The target was a bacterial DUF4440 domain-containing protein, with this sequence: MKTLPFLLYLLLISSSAFSQNPLNTKGESQEIINLIGSYSTARETKDTVLLKEILVEDVDQLVSSGVWRKGIDEAVKGMMESSAQNPGDRILKVESIRFLNPDAAIVDARYEIKNASGIVRKMWSTFVVVTETEQWKISAIRNMLPVGN

The starting design was a helical minibinder of 83 residues: MSADEKLVEALKEYGKKTGKENPEDYKKVLRQLETAEQNGRDPLEFLESIIEKAQRRRTPRSRRLLPFLLEAYAYLAEARRRQ

Computed backbone of the complex, before any changes:
């Protein structure tokens, strides 16, 4: 029976020193950085399958124009439309992660779009990220265009 | 029907038989297994990775989810063995 060695491995891990360790925020922060990177990649490649894997079902987004997108289908549709209407090279860089609890965090990222003329739009994207089935996913997105950009 | 599709169907039958198809955590696990199968990933290996992570993280949510994950793994592993 090939499941027995796996079950023994699980039992050994669960009974070991892991029961005393606090959440490894460095490792969790790297996973969150990777999540934001996947979001950026999915937007750049227009990969709606990847977008739906990294967003929760009830995700909501407030875009810099003040428009809301509520629910995963509306959010993905709006993301595809926005990418078509605002072409350019996008850079999304995580600047801070603040854990609210072991399963939720606020992420502030600098969001830059460079158009064909070389003009750069600089925005903030704030993400609320949560775990779902032990995987970090995006629960909310808030884009803000600072005055003077 | 591929072997991975059969495993996902086995989990659906498990949920119906045990009445677990309605718990929110069950629905989310099932959705992710269906997505993994559609993307050509092995659903048992995917479930193993979630189990290992829940055991490592040990959050209150991880602790609530873990018994269900172990039960689902055992059921799917047995279903695969019978193929």
């Amino acid at each position: 029976m090939k499941t027995l060695p796996f079950l023994l491995y699980l039992l050994l891990i669960s009974s070991s020193a892991f029961s005393q360790n606090p959440l490894n925020t460095k490792g969790e922060s790297q996973e969150i950085i990777n999540l934001i990177g996947s979001y950026s990649t999915a937007r750049e490649t227009k990969d709606t399958v990847l977008l739906k894997e990294i967003l929760v079902e009830d995700v909501d987004q407030l875009v810099s124009s003040g428009v809301w997108r509520k629910g995963i289908d509306e959010a993905v549709k709006g993301m595809m439309e926005s990418s078509a209407q605002n072409p350019g090279d996008r850079i999304l860089k995580v600047e801070s992660i603040r854990f609210l609890n072991p399963d939720a965090a606020i992420v502030d990222a600098r969001y830059e779009i460079k158009n064909a003329s070389g003009i750069v739009r600089k925005m903030w994207s704030t993400f609320v990220v949560v775990t779902e089935t032990e995987q970090w996913k995006i629960s909310a997105i808030r884009n803000m265009l600072p005055v003077g950009n | 029907m591929s072997a991975d599709e059969k495993l996902v169907e086995a989990l659906k039958e498990y949920g119906k038989k045990t009445g677990k198809e309605n718990p929110e955590d069950y629905k989310k696990v099932l959705r992710q297994l269906e997505t993994a199968e559609q993307n050509g990933r092995d659903p048992l290996e995917f479930l193993e990775s979630i189990i290992e992570k829940a055991q490592r993280r040990r959050t209150p949510r991880s602790r609530r989810l873990l018994p269900f994950l172990l039960e689902a793994y055992a059921y799917l592993a047995e279903a695969r063995r019978r193929q």

The site centred on an acidic stretch of the target running from Thr131 to Gln135, with Glu28, Glu31 and Asp103 nearby. Helices 3 and 4 of the binder faced this patch, while helix 2 spanned from its edge to the target's Lys52, Glu53 and Glu57. All structures and effects described here came from computer prediction, not from laboratory measurement.

Round 1 tested K28S, which was predicted to leave binding about the same. On binder helix 2, Lys28 had formed a salt bridge with the target's Glu132. Serine gave up the charge pair but stayed against Glu132 and hydrogen-bonded to the adjacent Thr133, perhaps an even trade. The starting design remained the running best.

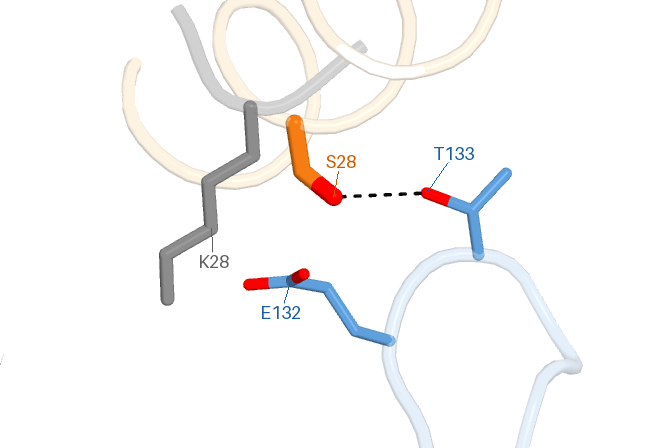
K28S is shown with the old side chain in gray, the new one in orange, and target Glu132 and Thr133 in blue. The close-ups each come from a single predicted structure, whose polar contacts are dashed; the discussion ignores those that don't recur across predictions.

In round 2, R57H was predicted to diminish binding sharply. From binder helix 3, Arg57 had made salt bridges with the target's Glu28, Asp103 and Glu134 and a hydrogen bond to the backbone of Pro102. With histidine, the binder could not be placed reliably. Shorter and mostly uncharged, histidine probably could not link these acidic groups, and Arg57 stayed.

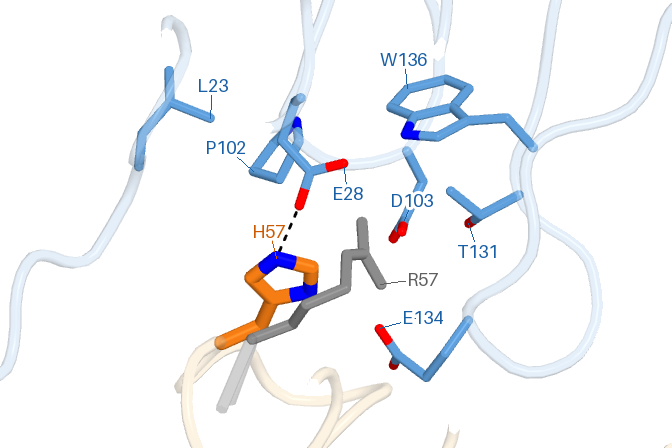
R57H is shown among target residues including Glu28, Pro102, Asp103 and Glu134.

T35Y, in round 3, made no appreciable difference to predicted binding and was set aside. Thr35 on binder helix 2 had rested against the target's Glu53, whereas tyrosine found no stable partner. The binder's Gln32 also moved its hydrogen bond from target Thr133 to Gln135. The threonine contact apparently contributed little.

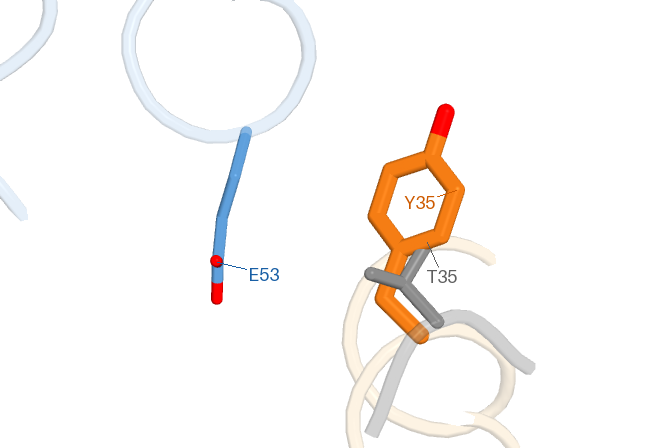
T35Y is shown beside target Glu53.

Round 4 combined A54K+Q55I, and the pair was predicted to diminish binding greatly. On binder helix 3, Ala54 had sat against target Glu134, while Gln55 had touched target Ile13 and hydrogen-bonded to the backbone of Leu10. No dependable arrangement of the complex emerged. Crowding by lysine or loss of the glutamine's bond could have been responsible, and neither replacement was kept.

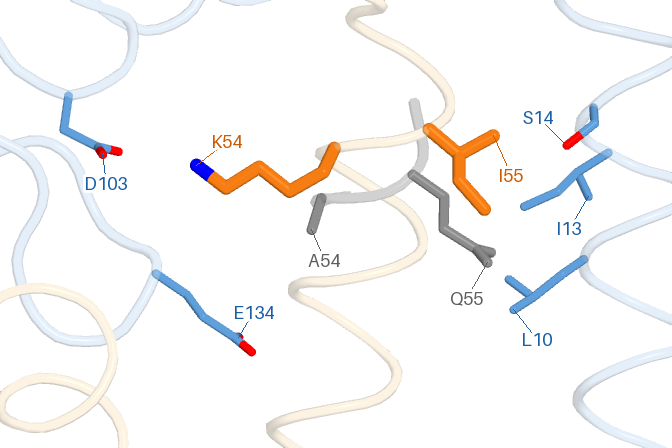
A54K+Q55I is shown with target Leu10, Ile13, Ser14, Asp103 and Glu134.

Predicted binding also fell steeply with R58T+R61Y in round 5. Arg58, in a binder loop, had lain against target Phe18 and bonded to its backbone. Arg61, on binder helix 4, had touched target Asp103 and hydrogen-bonded to both the backbone and side chain of Thr131. The variant had no trustworthy placement and was dropped, with each replacement's share of the loss unresolved.

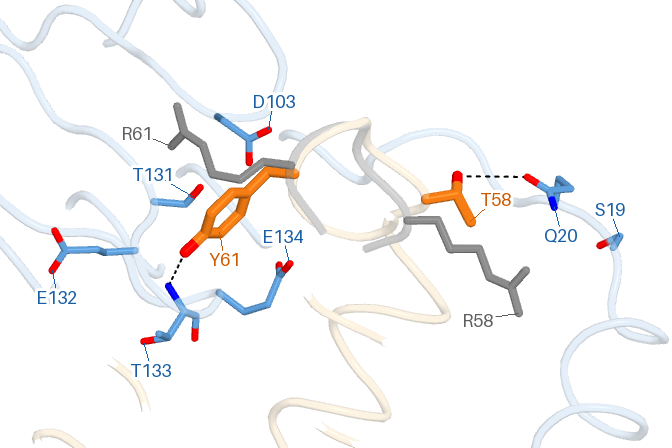
R58T+R61Y is shown with target residues including Ser19, Gln20, Asp103 and Thr131.

Round 6 brought N39R+R61Q, which was predicted to boost binding. Asn39 on binder helix 2 had offered a hydrogen bond to target Glu53. Arginine instead formed salt bridges with the target's Asp47 and Glu53 and lay against Leu50, plausibly because its length and charge suited that acidic surface. The binder's Gln61 preserved the bonds to target Thr131 and the contact with Asp103. This round alone could not divide the credit, and both replacements entered the running best.

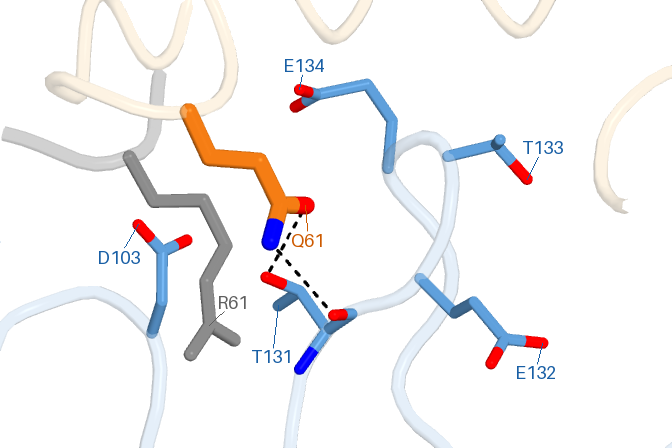
R61Q is shown with target Asp103 and the stretch from Thr131 to Glu134.

In round 7, I50L diminished predicted binding and was not retained. Ile50 on binder helix 3 had pressed against target Glu134, but leucine met Gln135 instead. Elsewhere, binder Arg57 gained contact with target Leu23, while binder Arg31 lost its bond to the backbone of target Leu55 and binder Thr59 lost its packing against target Asp103. Since isoleucine and leucine are equal in size, the position of the branch probably mattered.

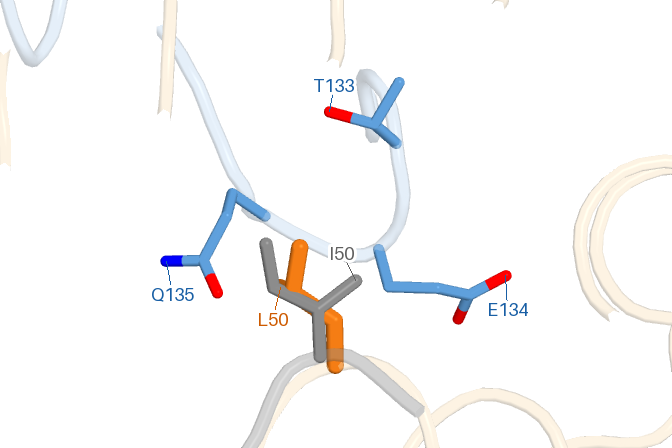
I50L is shown beside target Thr133, Glu134 and Gln135.

T35F, in round 8, was predicted to boost binding and joined the running best. Where threonine had touched only the target's Glu53, phenylalanine spread across Val49, Lys52 and Glu53. Even charged side chains have hydrocarbon stems on which a ring can rest, which may explain the gain. Tyrosine had not settled here, possibly because of its hydroxyl, although it was tested before the neighbouring binder residue Arg39 was present.

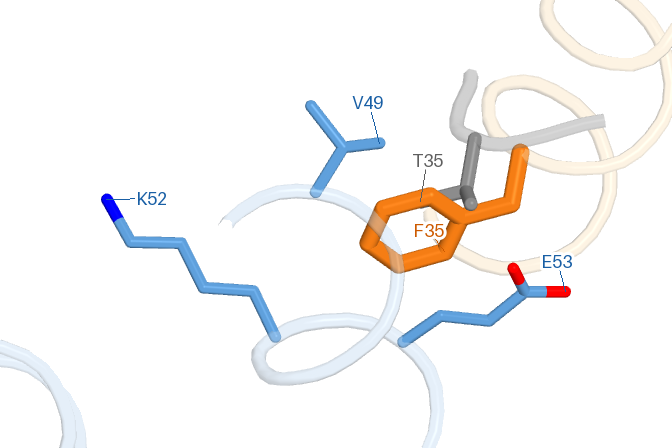
T35F is shown with target Val49, Lys52 and Glu53.

Round 9 tested V29L, and the prediction was a further boost in binding. Val29 on binder helix 2 had only grazed target Thr133. The longer leucine made full contact, and the binder's Ile50 now reached Thr133 too, suggesting a snugger fit around that loop. Binder Lys28 lost its salt bridge to target Glu132, and binder Phe35 its contact with target Val49, but the replacement was carried forward.

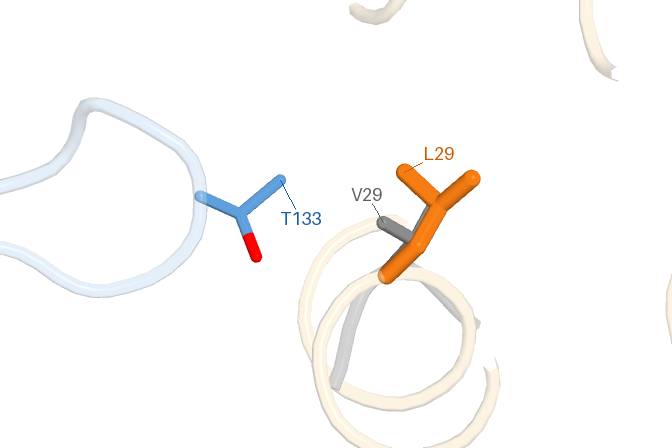
V29L is shown next to target Thr133.

In round 10, F35R+I50L was predicted to diminish binding severely. Binder Arg35 still touched the target's Glu53 and bonded to the backbone of Lys52, but it lacked the ring's packing on Lys52 and brought positive charge near the target's Lys137. Binder Leu50 again shifted to target Gln135, away from Thr133 and Glu134. I50L had been unfavorable alone, and the larger loss here suggested an added cost from arginine. Both were discarded.

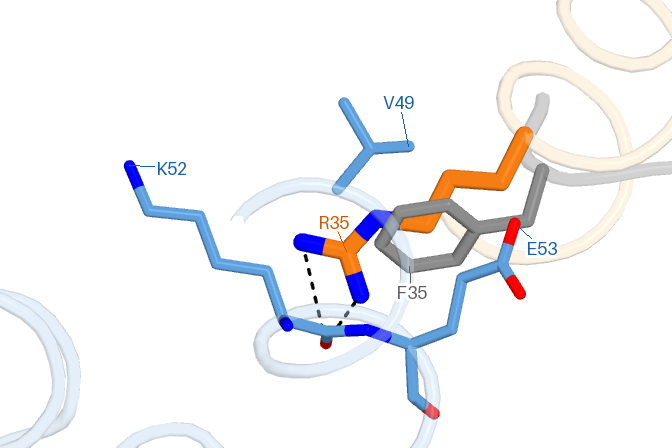
F35R is shown with target Val49, Lys52 and Glu53.

Round 11 tried F35K alone, which was predicted to diminish binding. Lysine kept the contact with target Glu53 but not with Lys52. The binder's Gln32 also lost a hydrogen bond to target Lys137, although binder Lys28 regained its salt bridge. A flexible, positive side chain seemed a poor substitute for a ring near these target lysines, so Phe35 stayed.

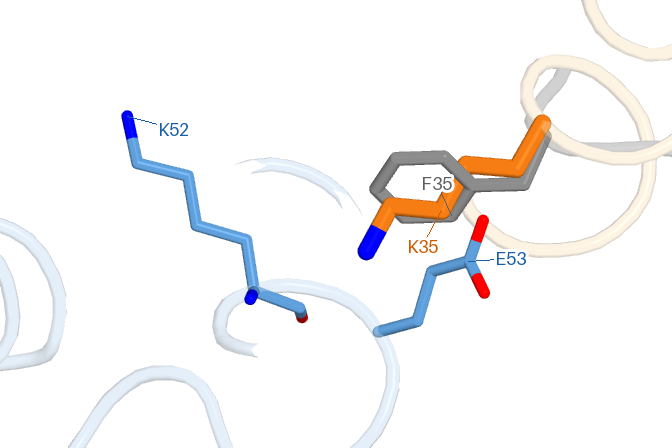
F35K is shown with target Lys52 and Glu53, the old binder overlaid on the new pose.

S62N+L65H, in round 12, strongly diminished predicted binding and was rejected. On binder helix 4, Ser62 had hydrogen-bonded to target Glu134, while Leu65 had just brushed the target's Thr133 and Glu134. The variant's position on the target was too uncertain to read contacts from. Disturbance around Glu134 was a plausible cause, though neither replacement was tested alone.

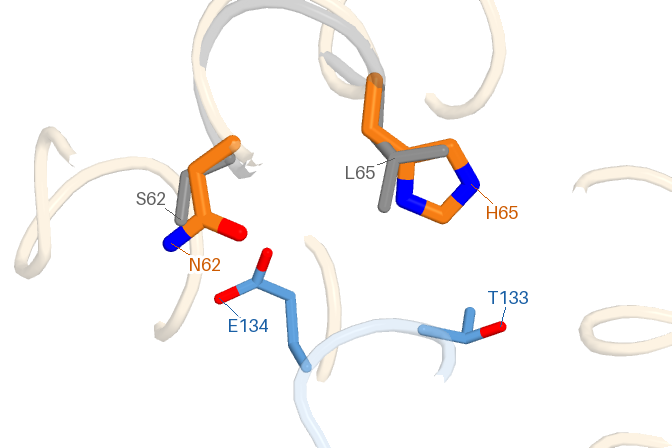
S62N+L65H is shown with target Thr133 and Glu134, the variant overlaid on the earlier design's pose.

Round 13 restored the starting residue with Q61R, and predicted binding held steady. Both side chains touched the target's Asp103 and hydrogen-bonded to Thr131, with arginine adding a backbone bond. Their near equivalence suggested that N39R had supplied the gain in round 6, although the binder had since changed elsewhere. The running best kept Gln61.

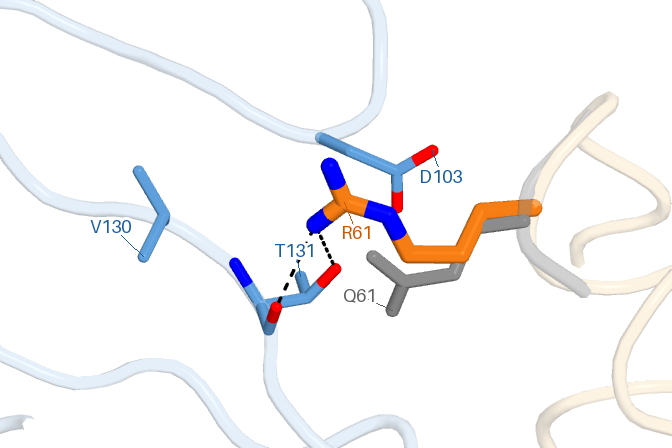
Q61R is shown with target Asp103, Val130 and Thr131, the old binder overlaid on the new pose.

In round 14, A54Q was predicted to diminish binding by a wide margin. The methyl group of binder Ala54 had fitted against target Glu134, and with glutamine no reliable complex was obtained. Together with round 4, which also put a long side chain here, this pointed to a space too tight for much more than alanine, which was retained.

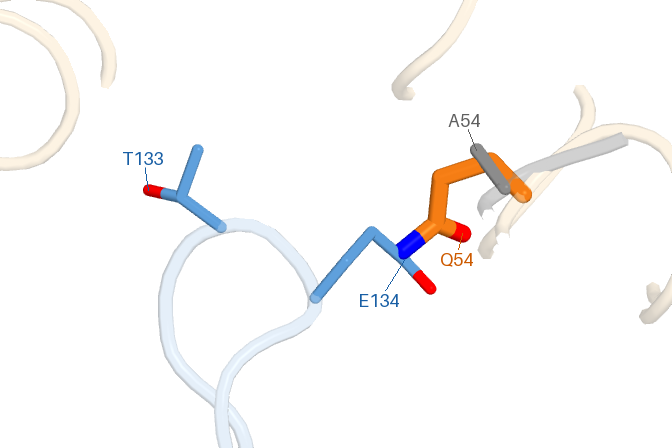
A54Q is shown with target Thr133 and Glu134, the variant overlaid on the earlier design's pose.

K28L, in round 15, left predicted binding essentially unchanged and was not adopted. Leucine leaned on target Glu132 as lysine had, and a salt bridge appeared between binder Arg56 and target Glu28. With serine also tolerated earlier, position 28 did not seem to need a charge.

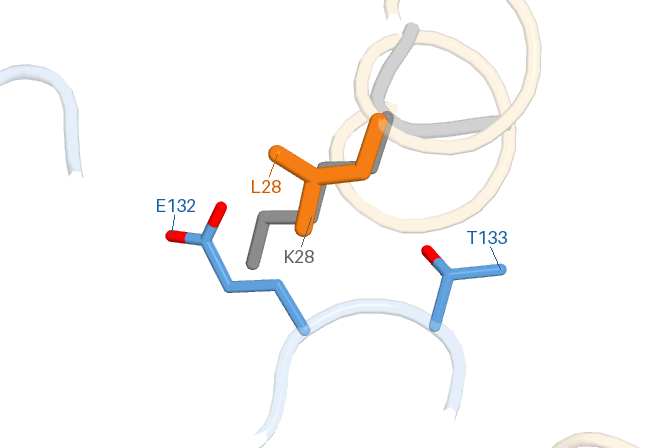
K28L is shown with target Glu132 and Thr133, the old binder overlaid on the new pose.

Round 16 tested R58W, which was predicted neither to boost nor to diminish binding noticeably. In the running best, binder Arg58 bonded to the backbone of target Ala17, whereas tryptophan rested on target Gln20. This loop position appeared able to exchange one contact for another, and Arg58 was left in place.

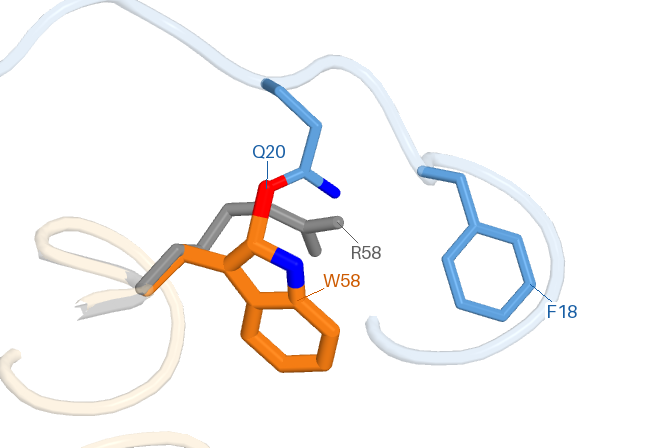
R58W is shown with target Phe18 and Gln20, the old binder overlaid on the new pose.

The best design overall carried V29L+T35F+N39R+R61Q and was predicted to bind far better than the start, with a confidently modelled interface: MSADEKLVEALKEYGKKTGKENPEDYKKLLRQLEFAEQRGRDPLEFLESIIEKAQRRRTPQSRRLLPFLLEAYAYLAEARRRQ

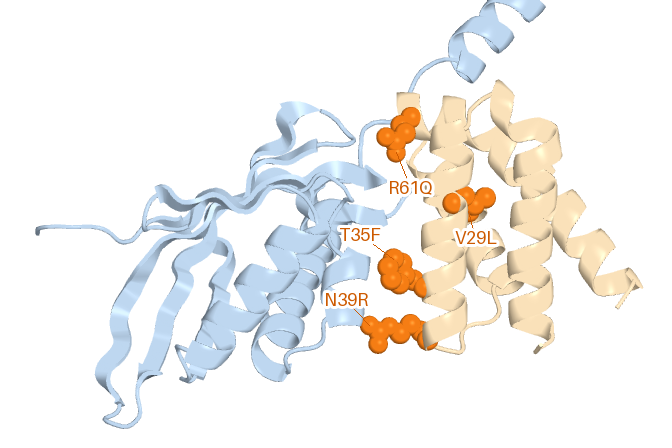
The final complex is shown with the target in pale blue, the binder in pale orange, and side chains that differ from the start as orange spheres.

Taken together, the predictions favored a binder that fitted closely around the target's Thr133 and Glu134 and met the surrounding acids with long, positive side chains. On the binder, that meant arginine at 57 to bridge the acidic cluster, a small alanine at 54, isoleucine at 50 and leucine at 29. Toward the target's Lys52 and Glu53, they favored phenylalanine at binder position 35 and, by inference, arginine at 39. Binder position 61 accepted either glutamine or arginine as a hydrogen-bond partner for target Thr131, and binder Ser62 seemed worth keeping for its bond to target Glu134, though it was changed only in a pair.

Binder positions 28 and 58 tolerated quite different chemistry. The predictions argued against histidine at 57, long side chains at 54, leucine at 50 and positive charge at 35: even on this largely acidic site, an added positive charge appeared useful only where it could pair with an acid and stay clear of the target's lysines.